# Side-chain replacements in a minibinder against a bacterial acyltransferase

The starting design was a 64-residue minibinder whose first strand lay along a strand of the target, a bacterial acyltransferase. All structures and binding outcomes here were computed, and none was measured.

Target sequence: MTRDMFGSEPWLVTFGDNVYVAAGVQFITHDGATIVLRKRVPDLEWTAPITIGNDVFLGLRALILPGVRIGDGSIVGAGAVVTRDVPDNSVVGGSPARRISSTDEYLEKMKAKSLGLGHLSGAEKDARLRELFDDNRSDDGRQEG

Starting binder: MKIYTLKEFKEILKEIKKKFAEEPGDIIGVTRYYILDENGKKVEALVFFDIKTKEIEVDLRPLN

Backbone model:
């Protein structure tokens, strides 16, 4: 599980506290493309550490490239290819990743959209989600308020 | 910097499992601790908690 997220040098990836890494994220500390140029420059090598700060979320299948520092409180969107440092309090996405907003701005947008279910889990949360979105329950005599 | 004994660290791991026992998601939580190993040497412990499977992996790294 954790071995799938690291490349050749897992010890070059450092983490702060409260970091969440979604499925399929890859930390790439070694630029493997250098091997095809070693006929021209026999000792060509680029390997560099990746530093993840505190309170960071890395979205599904994001790629973090060698030498990148991701600042505190930042969110990396799903599928992002992060080629440059991400400042603190930043939401980034895309390939190559670009800043979308601050994390504070993201929080305000999400507060307006929140279902208020983040404190629930398991069967209770699933039941609440079914009340909101289950087409079969809606068709089976659900009363409109 | 708080440095934990191995006994204290084992209790921390139990508390992590309790905290996320019912949390959903295909996500890995990562937290860093500093602990004393069985020889009394300070090491960094990276704790990877798989929120989906509820399994913990610990990566011990030298401090220098």
């Amino acid at each position: 599980m954790t071995r799938d997220m690291f490349g050749s040098e897992p010890w070059l990836v450092t983490f702060g506290d409260n970091v969440y890494v979604a499925a399929g994220v890859q930390f790439i500390t070694h630029d493997g493309a250098t091997i095809v140029l070693r006929k021209r420059v026999p000792d060509l090598e680029w390997t560099a550490p990746i530093t993840i700060g505190n309170d960071v979320f890395l979205g599904l299948r994001a790629l973090i490239l060698p030498g990148v520092r991701i600042g505190d409180g930042s969110i990396v969107g799903a599928g992002a290819v992060v080629t440059r440092d991400v400042p603190d309090n930043s939401v980034v996405g895309g390939s190559p990743a670009r800043r979308i907003s601050s994390t504070d701005e993201y929080l305000e947008k999400m507060k307006a959209k929140s279902l208020g279910l983040g404190h629930l889990s398991g069967a209770e949360k699933d039941a609440r989600l079914r009340e909101l979105f289950d087409d079969n329950r809606s068709d089976d005599g659900r009363q409109e308020g | 910097m708080k440095i934990y004994t191995l006994k204290e660290f084992k209790e921390i791991l139990k508390e992590i499992k309790k905290k996320f026992a019912e949390e959903p998601g295909d996500i890995i939580g990562v937290t860093r601790y500093y602990i004393l190993d069985e020889n009394g040497k300070k090491v960094e412990a990276l704790v990877f908690f798989d929120i989906k499977t509820k399994e913990i992996e610990v990566d011990l790294r030298p401090l220098n």

Binder Asp26, Ile28 and Val30 paired backbone to backbone with target Ala23, Val21 and Val19. Binder Val30, Leu46 and Phe48 gathered around target Phe15, while Phe20, Ile27 and Ile51 rested against target Tyr20. Binder Arg61 reached the target backbone around Trp11.

Each candidate was built on the best design so far, the incumbent, and compared with it. All replacements were in the binder.

## 1. Pro24 to Glu

Pro24, in a loop, had no consistent target contact. According to the prediction, the Glu variant bound better and became the incumbent. Glu24 only grazed target Gly122, but binder Ile27 gained contacts with target Ala22 and Phe57. Removing proline's constraint may have let the adjoining strand settle.

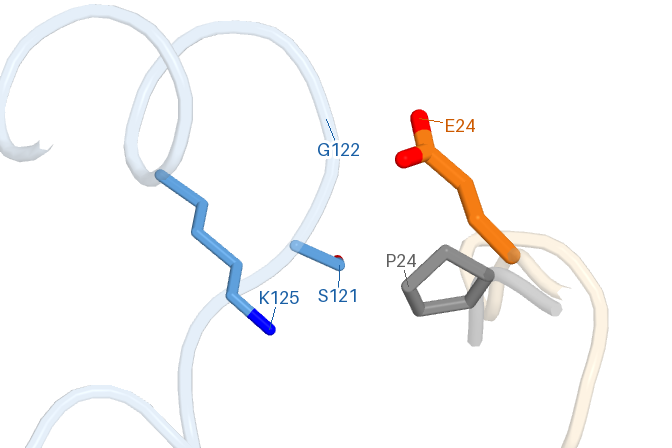
Pro24 to Glu near target Ser121, Gly122 and Lys125, with the old side chain gray, the new one orange and target residues blue. Throughout, dashed lines are the polar contacts of just the one model drawn; some don't hold up in repeat predictions, and the text doesn't count them.

## 2. Val30 to Ala

Val30, in the first strand, leaned on target Phe15 and paired with target Val19. Predicted binding was weaker than the incumbent's. Ala30 kept the pairing and touched both residues, but binder Leu46 lost target Phe15. The smaller side chain probably underfilled this hydrophobic cluster.

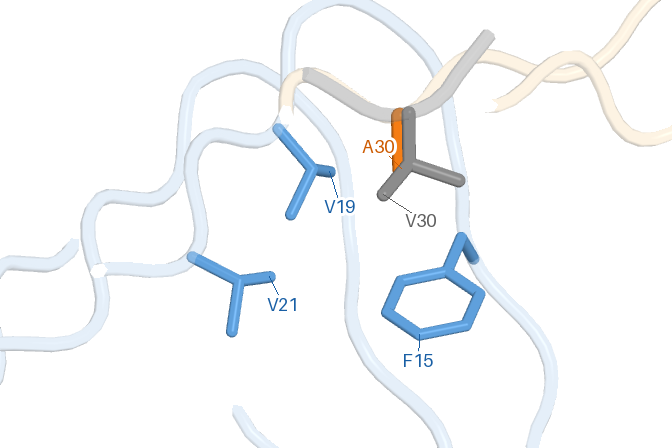
Val30 to Ala with target Phe15, Val19 and Val21.

## 3. Phe48 to Arg

Phe48, in the second strand, sat against target Phe6 and Phe15. Predicted binding went sharply downward, and no reliable bound arrangement emerged. A charged side chain was presumably a poor substitute for a ring among aromatic neighbors.

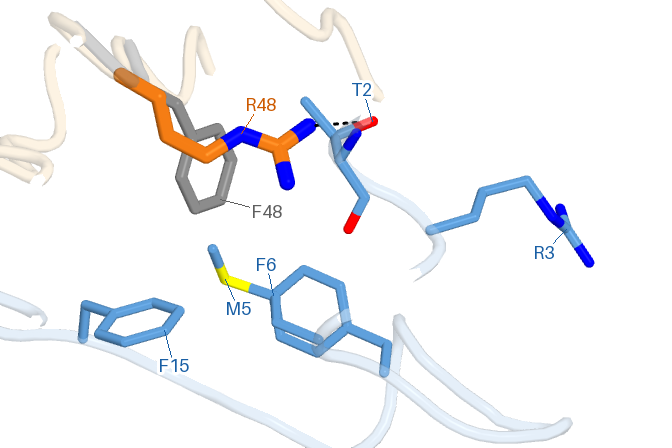
Phe48 to Arg with target Met5, Phe6 and Phe15.

## 4. Glu57 to Tyr

Glu57, in the third strand, had no lasting target contact. By the model's reckoning, the Tyr variant was about as good a binder as the incumbent, which stayed. The ring met target Thr2, a peripheral contact that apparently added little.

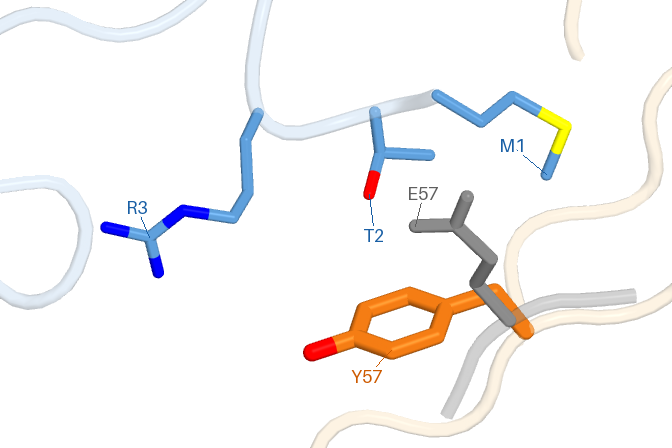
Glu57 to Tyr with target Met1, Thr2 and Arg3.

## 5. Glu57 to Lys

This candidate reversed the charge of the same unengaged Glu57. The bottom line was no real change in predicted binding. Lys57 also reached target Thr2, binder Ile28 gained target Met1, and binder Glu22 lost a hydrogen bond to target Ser121. Charge at position 57 seemed unimportant in this background.

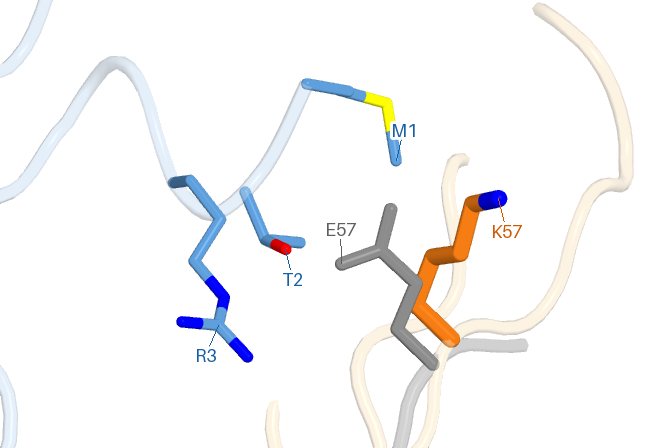
Glu57 to Lys with target Met1, Thr2 and Arg3.

## 6. Glu22 to Met

Glu22, in a loop, hydrogen-bonded through its backbone to target Ser121. The Met variant showed essentially unchanged binding in the model and was not kept. Met22 merely brushed target Ser121 and Gly122, suggesting that the bond was dispensable.

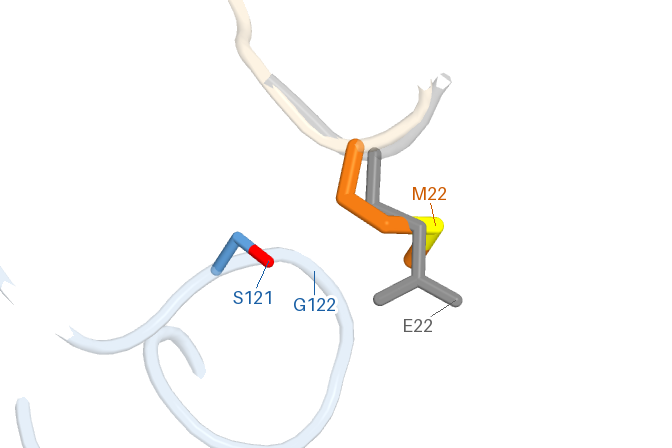
Glu22 to Met with target Ser121 and Gly122.

## 7. Arg61 to Phe

Arg61, in the third strand, lay against target Trp11 and hydrogen-bonded to the backbone of target Pro10 and Val13. According to the prediction, the Phe variant bound far worse, with no trustworthy placement. A phenyl ring cannot donate hydrogen bonds to backbone carbonyls, so the replacement likely removed an anchor.

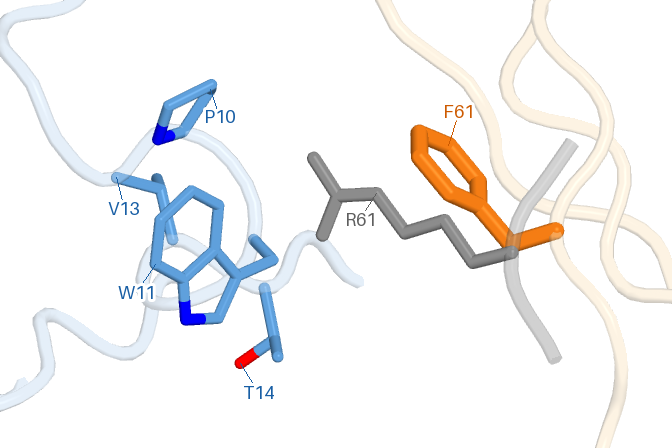
Arg61 to Phe with target Pro10, Trp11, Val13 and Thr14.

## 8. Val30 to Tyr

Val30, beside target Phe15 and Val19, received an aromatic replacement. Modelled binding was much weaker than the incumbent's, and the complex could not be positioned confidently. With Ala apparently too small, Tyr was probably too bulky.

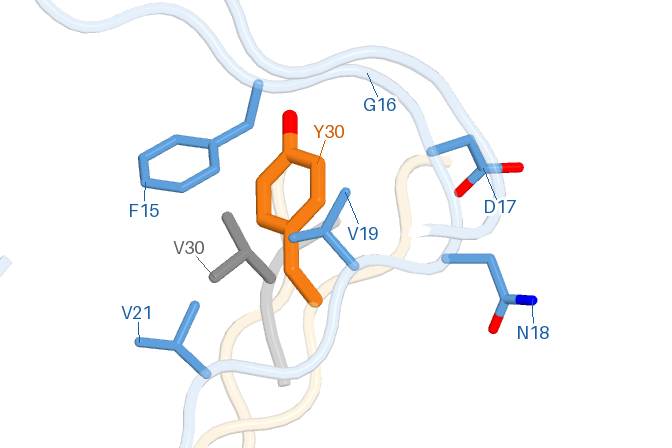
Val30 to Tyr with target Phe15, Asn18, Val19 and Val21.

## 9. Val30 to Ile and Leu46 to Tyr

Val30 and second-strand Leu46 both touched target Phe15. Predicted binding moved upward, making this pair part of the incumbent. Ile30 pressed on target Phe15 and Val19 and extended the backbone pairing to target Asn18. Tyr46 kept its place against target Phe15 and hydrogen-bonded to that residue's backbone. Snugger filling and the polar bond could both have helped, but their shares were not separated.

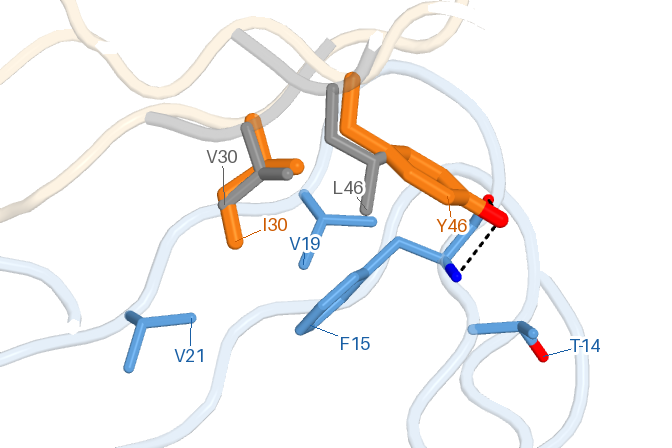
Val30 to Ile and Leu46 to Tyr with target Thr14, Phe15, Val19 and Val21.

## 10. Ile28 to Tyr, Tyr46 to Met and Ile56 to Met

Ile28 contacted target Met1 and Met5 and paired with target Val21. Tyr46 held target Phe15, and third-strand Ile56 skimmed target Met1. By the model's reckoning, this candidate was a weaker binder than the incumbent. Tyr28 and Met56 both lost target Met1, while Met46 still touched target Phe15 but lacked the hydrogen bond. That missing bond was one plausible cause among several.

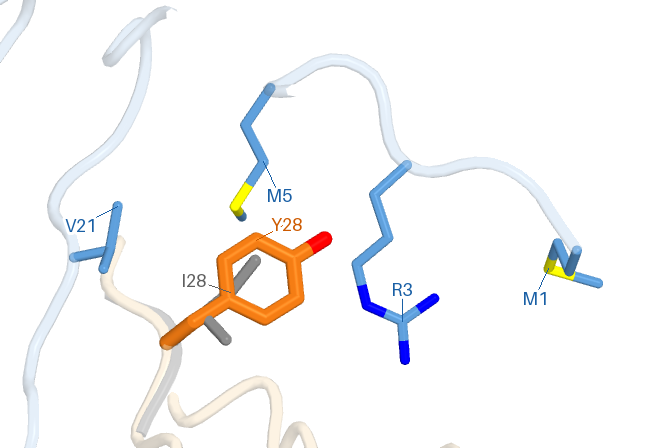
Ile28 to Tyr with target Met1, Arg3, Met5 and Val21.

## 11. Glu55 to Ile

Glu55, in the third strand, made only slight contact with target Met1. The bottom line was that predicted binding was unaffected, so the incumbent stood. Ile55 found no steady partner, which probably left its hydrophobic surface unused.

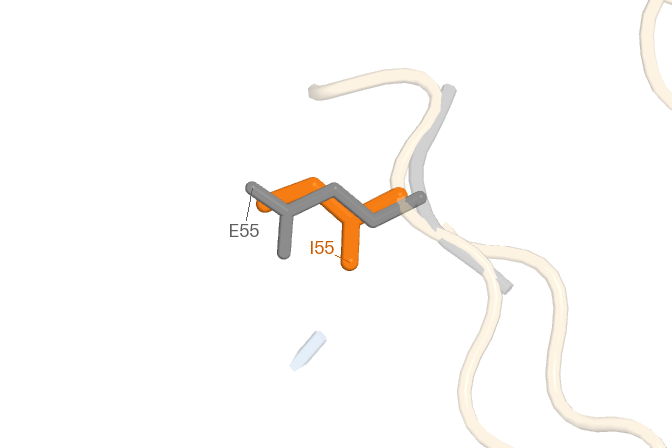
Glu55 to Ile, with no target residue close enough to be drawn.

## 12. Thr31 to Asn

Thr31, in the first strand, lightly touched the target loop from Gly16 to Asn18. The Asn variant showed improved binding in the model and became the incumbent. Asn31 hydrogen-bonded to the backbone of target Asn18; its amide likely reached a partner that the shorter threonine could not.

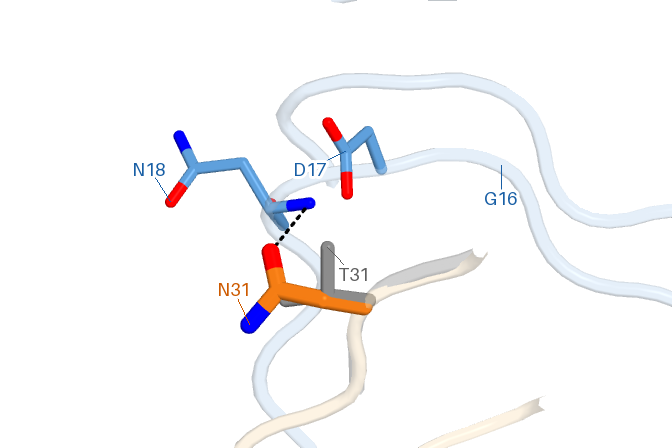
Thr31 to Asn with target Gly16, Asp17 and Asn18.

## 13. Glu22 to Asp and Ile56 to Met

Glu22 was hydrogen-bonded to target Ser121, and Ile56 now had no regular contact. According to the prediction, this candidate bound much like the incumbent, which remained. Asp22 paired its backbone with target Gly122 instead, and Met56 stayed unengaged. Both positions appeared tolerant.

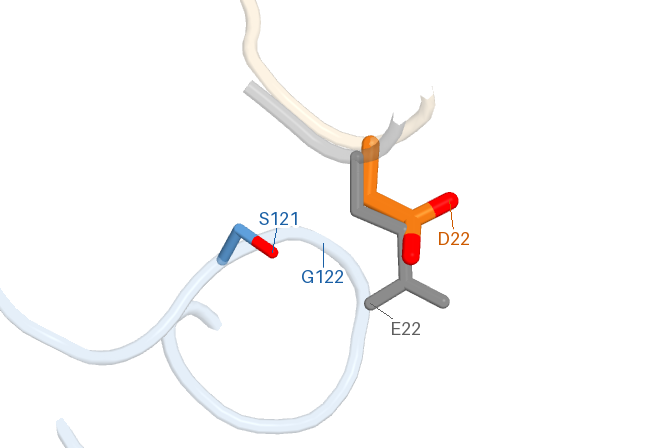
Glu22 to Asp with target Ser121 and Gly122.

## 14. Ile27 to Thr and Glu57 to Asn

First-strand Ile27 rested on target Tyr20 and Ala22. Glu57 by now touched target Met1 and formed a salt bridge with target Arg3. Computed binding was weaker than the incumbent's. Thr27 contacted target Val21 and Ala22 but left Tyr20, and Asn57 lost its partners. Either loss could have mattered, although the earlier tolerance at position 57 pointed tentatively toward Ile27.

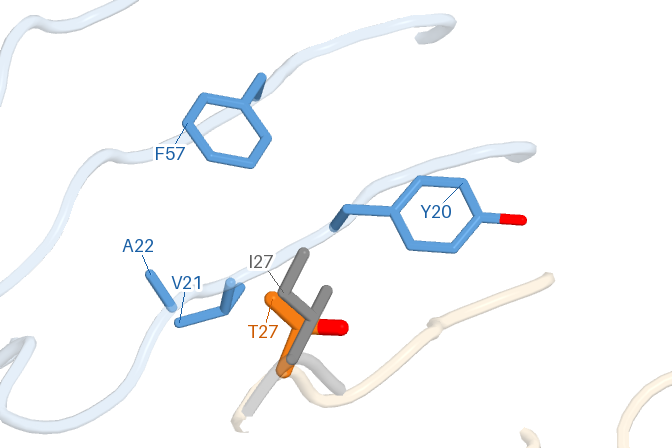
Ile27 to Thr with target Tyr20, Val21, Ala22 and Phe57.

## 15. Ile30 to Thr and Glu57 to Lys

Ile30 nestled against target Phe15 and Val19, while Glu57 contacted target Met1 and Arg3. Predicted binding went steeply downward. Thr30 kept the strand pairing and added a hydrogen bond to the backbone of target Val19, but lost the hydrophobic contacts. Binder Tyr46 lost its hydrogen bond, and Lys57 lacked the salt bridge. Since Lys57 had been tolerated earlier, the polar residue at position 30 was the likelier cause.

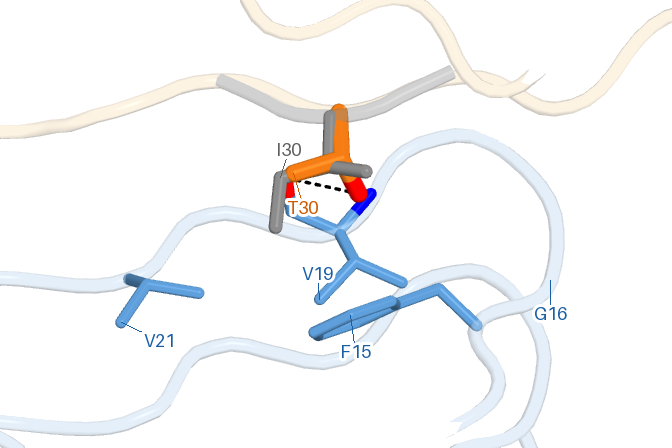
Ile30 to Thr with target Phe15, Gly16, Val19 and Val21.

## 16. Tyr46 to Trp

Tyr46 lay against target Thr14 and Phe15, hydrogen-bonding to the latter's backbone. By the model's reckoning, the Trp variant was a weaker binder. Trp46 touched the same residues without that bond. Binder Arg32 picked up a bond to the same backbone, but binder Arg61 lost its bonds to target Pro10, Trp11 and Val13. The larger ring may have displaced that anchor.

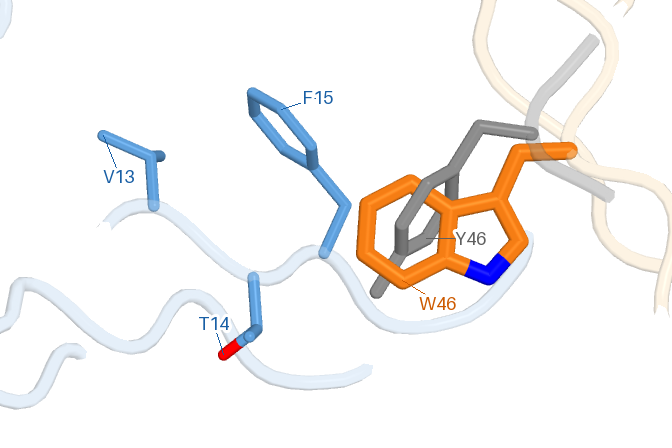
Tyr46 to Trp with target Val13, Thr14 and Phe15.

## 17. Lys19 to Arg, Glu22 to Asp and Gly29 to Tyr

Lys19, in the helix, had no stable contact, Glu22 bonded to target Ser121, and first-strand Gly29 just reached target Val19 and Tyr20. The bottom line was improved predicted binding, and all three were carried forward. Arg19 hydrogen-bonded to target Tyr20, Tyr29 settled against target Asn18 and Tyr20, and Asp22 only grazed target Ser121. Fuller enclosure of target Tyr20 plausibly explained the gain, though no replacement was isolated.

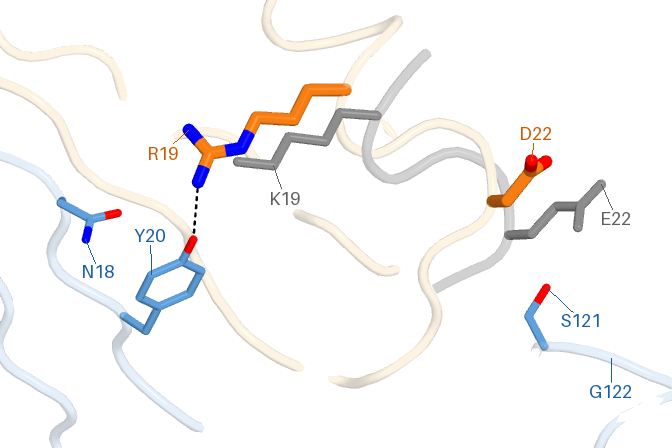
Glu22 to Asp and Lys19 to Arg with target Asn18, Tyr20, Ser121 and Gly122.

## 18. Lys42 to Glu and Glu44 to Lys

Neither of these second-strand residues had a persistent target contact. The charge-swapped variant showed improved binding in the model and became the incumbent. The new residues also stayed clear of the target, while binder Arg32 gained a hydrogen bond to target Asn54. Their own contacts did not explain the result, so the effect may have been indirect.

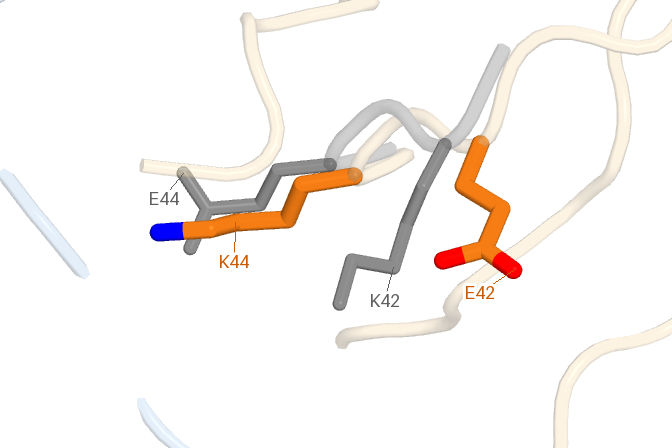
Lys42 to Glu and Glu44 to Lys, with no target residue close enough to be drawn.

## 19. Asp22 to Glu and Tyr29 to Phe

Asp22 skimmed target Ser121 and Gly122, and Tyr29 leaned on target Tyr20. According to the prediction, this candidate bound about as well as the incumbent, which was retained. Glu22 regained a hydrogen bond to target Ser121, and Phe29 kept the ring contact, suggesting that the hydroxyl at position 29 was unnecessary.

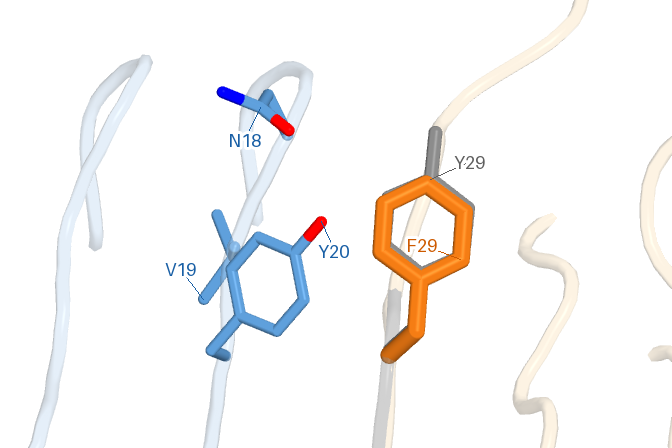
Tyr29 to Phe with target Asn18, Val19 and Tyr20.

## What this target wants from a binder

Candidate 18 was the best overall, with a confidently modelled interface and far better predicted binding than the start. It carried Arg19, Asp22, Glu24, Tyr29, Ile30, Asn31, Glu42, Lys44 and Tyr46.

Final binder: MKIYTLKEFKEILKEIKKRFADEEGDIIYINRYYILDENGKEVKAYVFFDIKTKEIEVDLRPLN

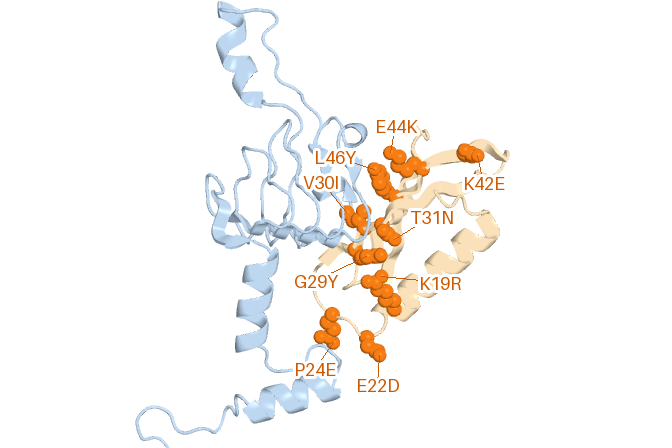
The final complex, with the target pale blue, the binder pale orange and side chains that differ from the start as orange spheres.

The predictions favored a binder strand paired along target Asn18 to Ala23, with close hydrophobic contact around target Phe15. That meant a medium, branched, nonpolar residue at binder position 30, a ring at 48, and Tyr at 46 to supply both contact and a hydrogen bond. They also favored Arg61 and Asn31 for bonding to the target backbone, and Glu over Pro at 24.

Around target Tyr20, the preferred designs had binder Ile27, Arg19 and an aromatic residue at 29, though these were only tested in combinations. Binder positions 22, 55 and 56 looked permissive, as did 57 when changed alone.

The predictions argued against small, bulky or probably polar residues at 30, a charge like Arg at 48, Trp at 46, and a nonpolar ring in place of Arg61.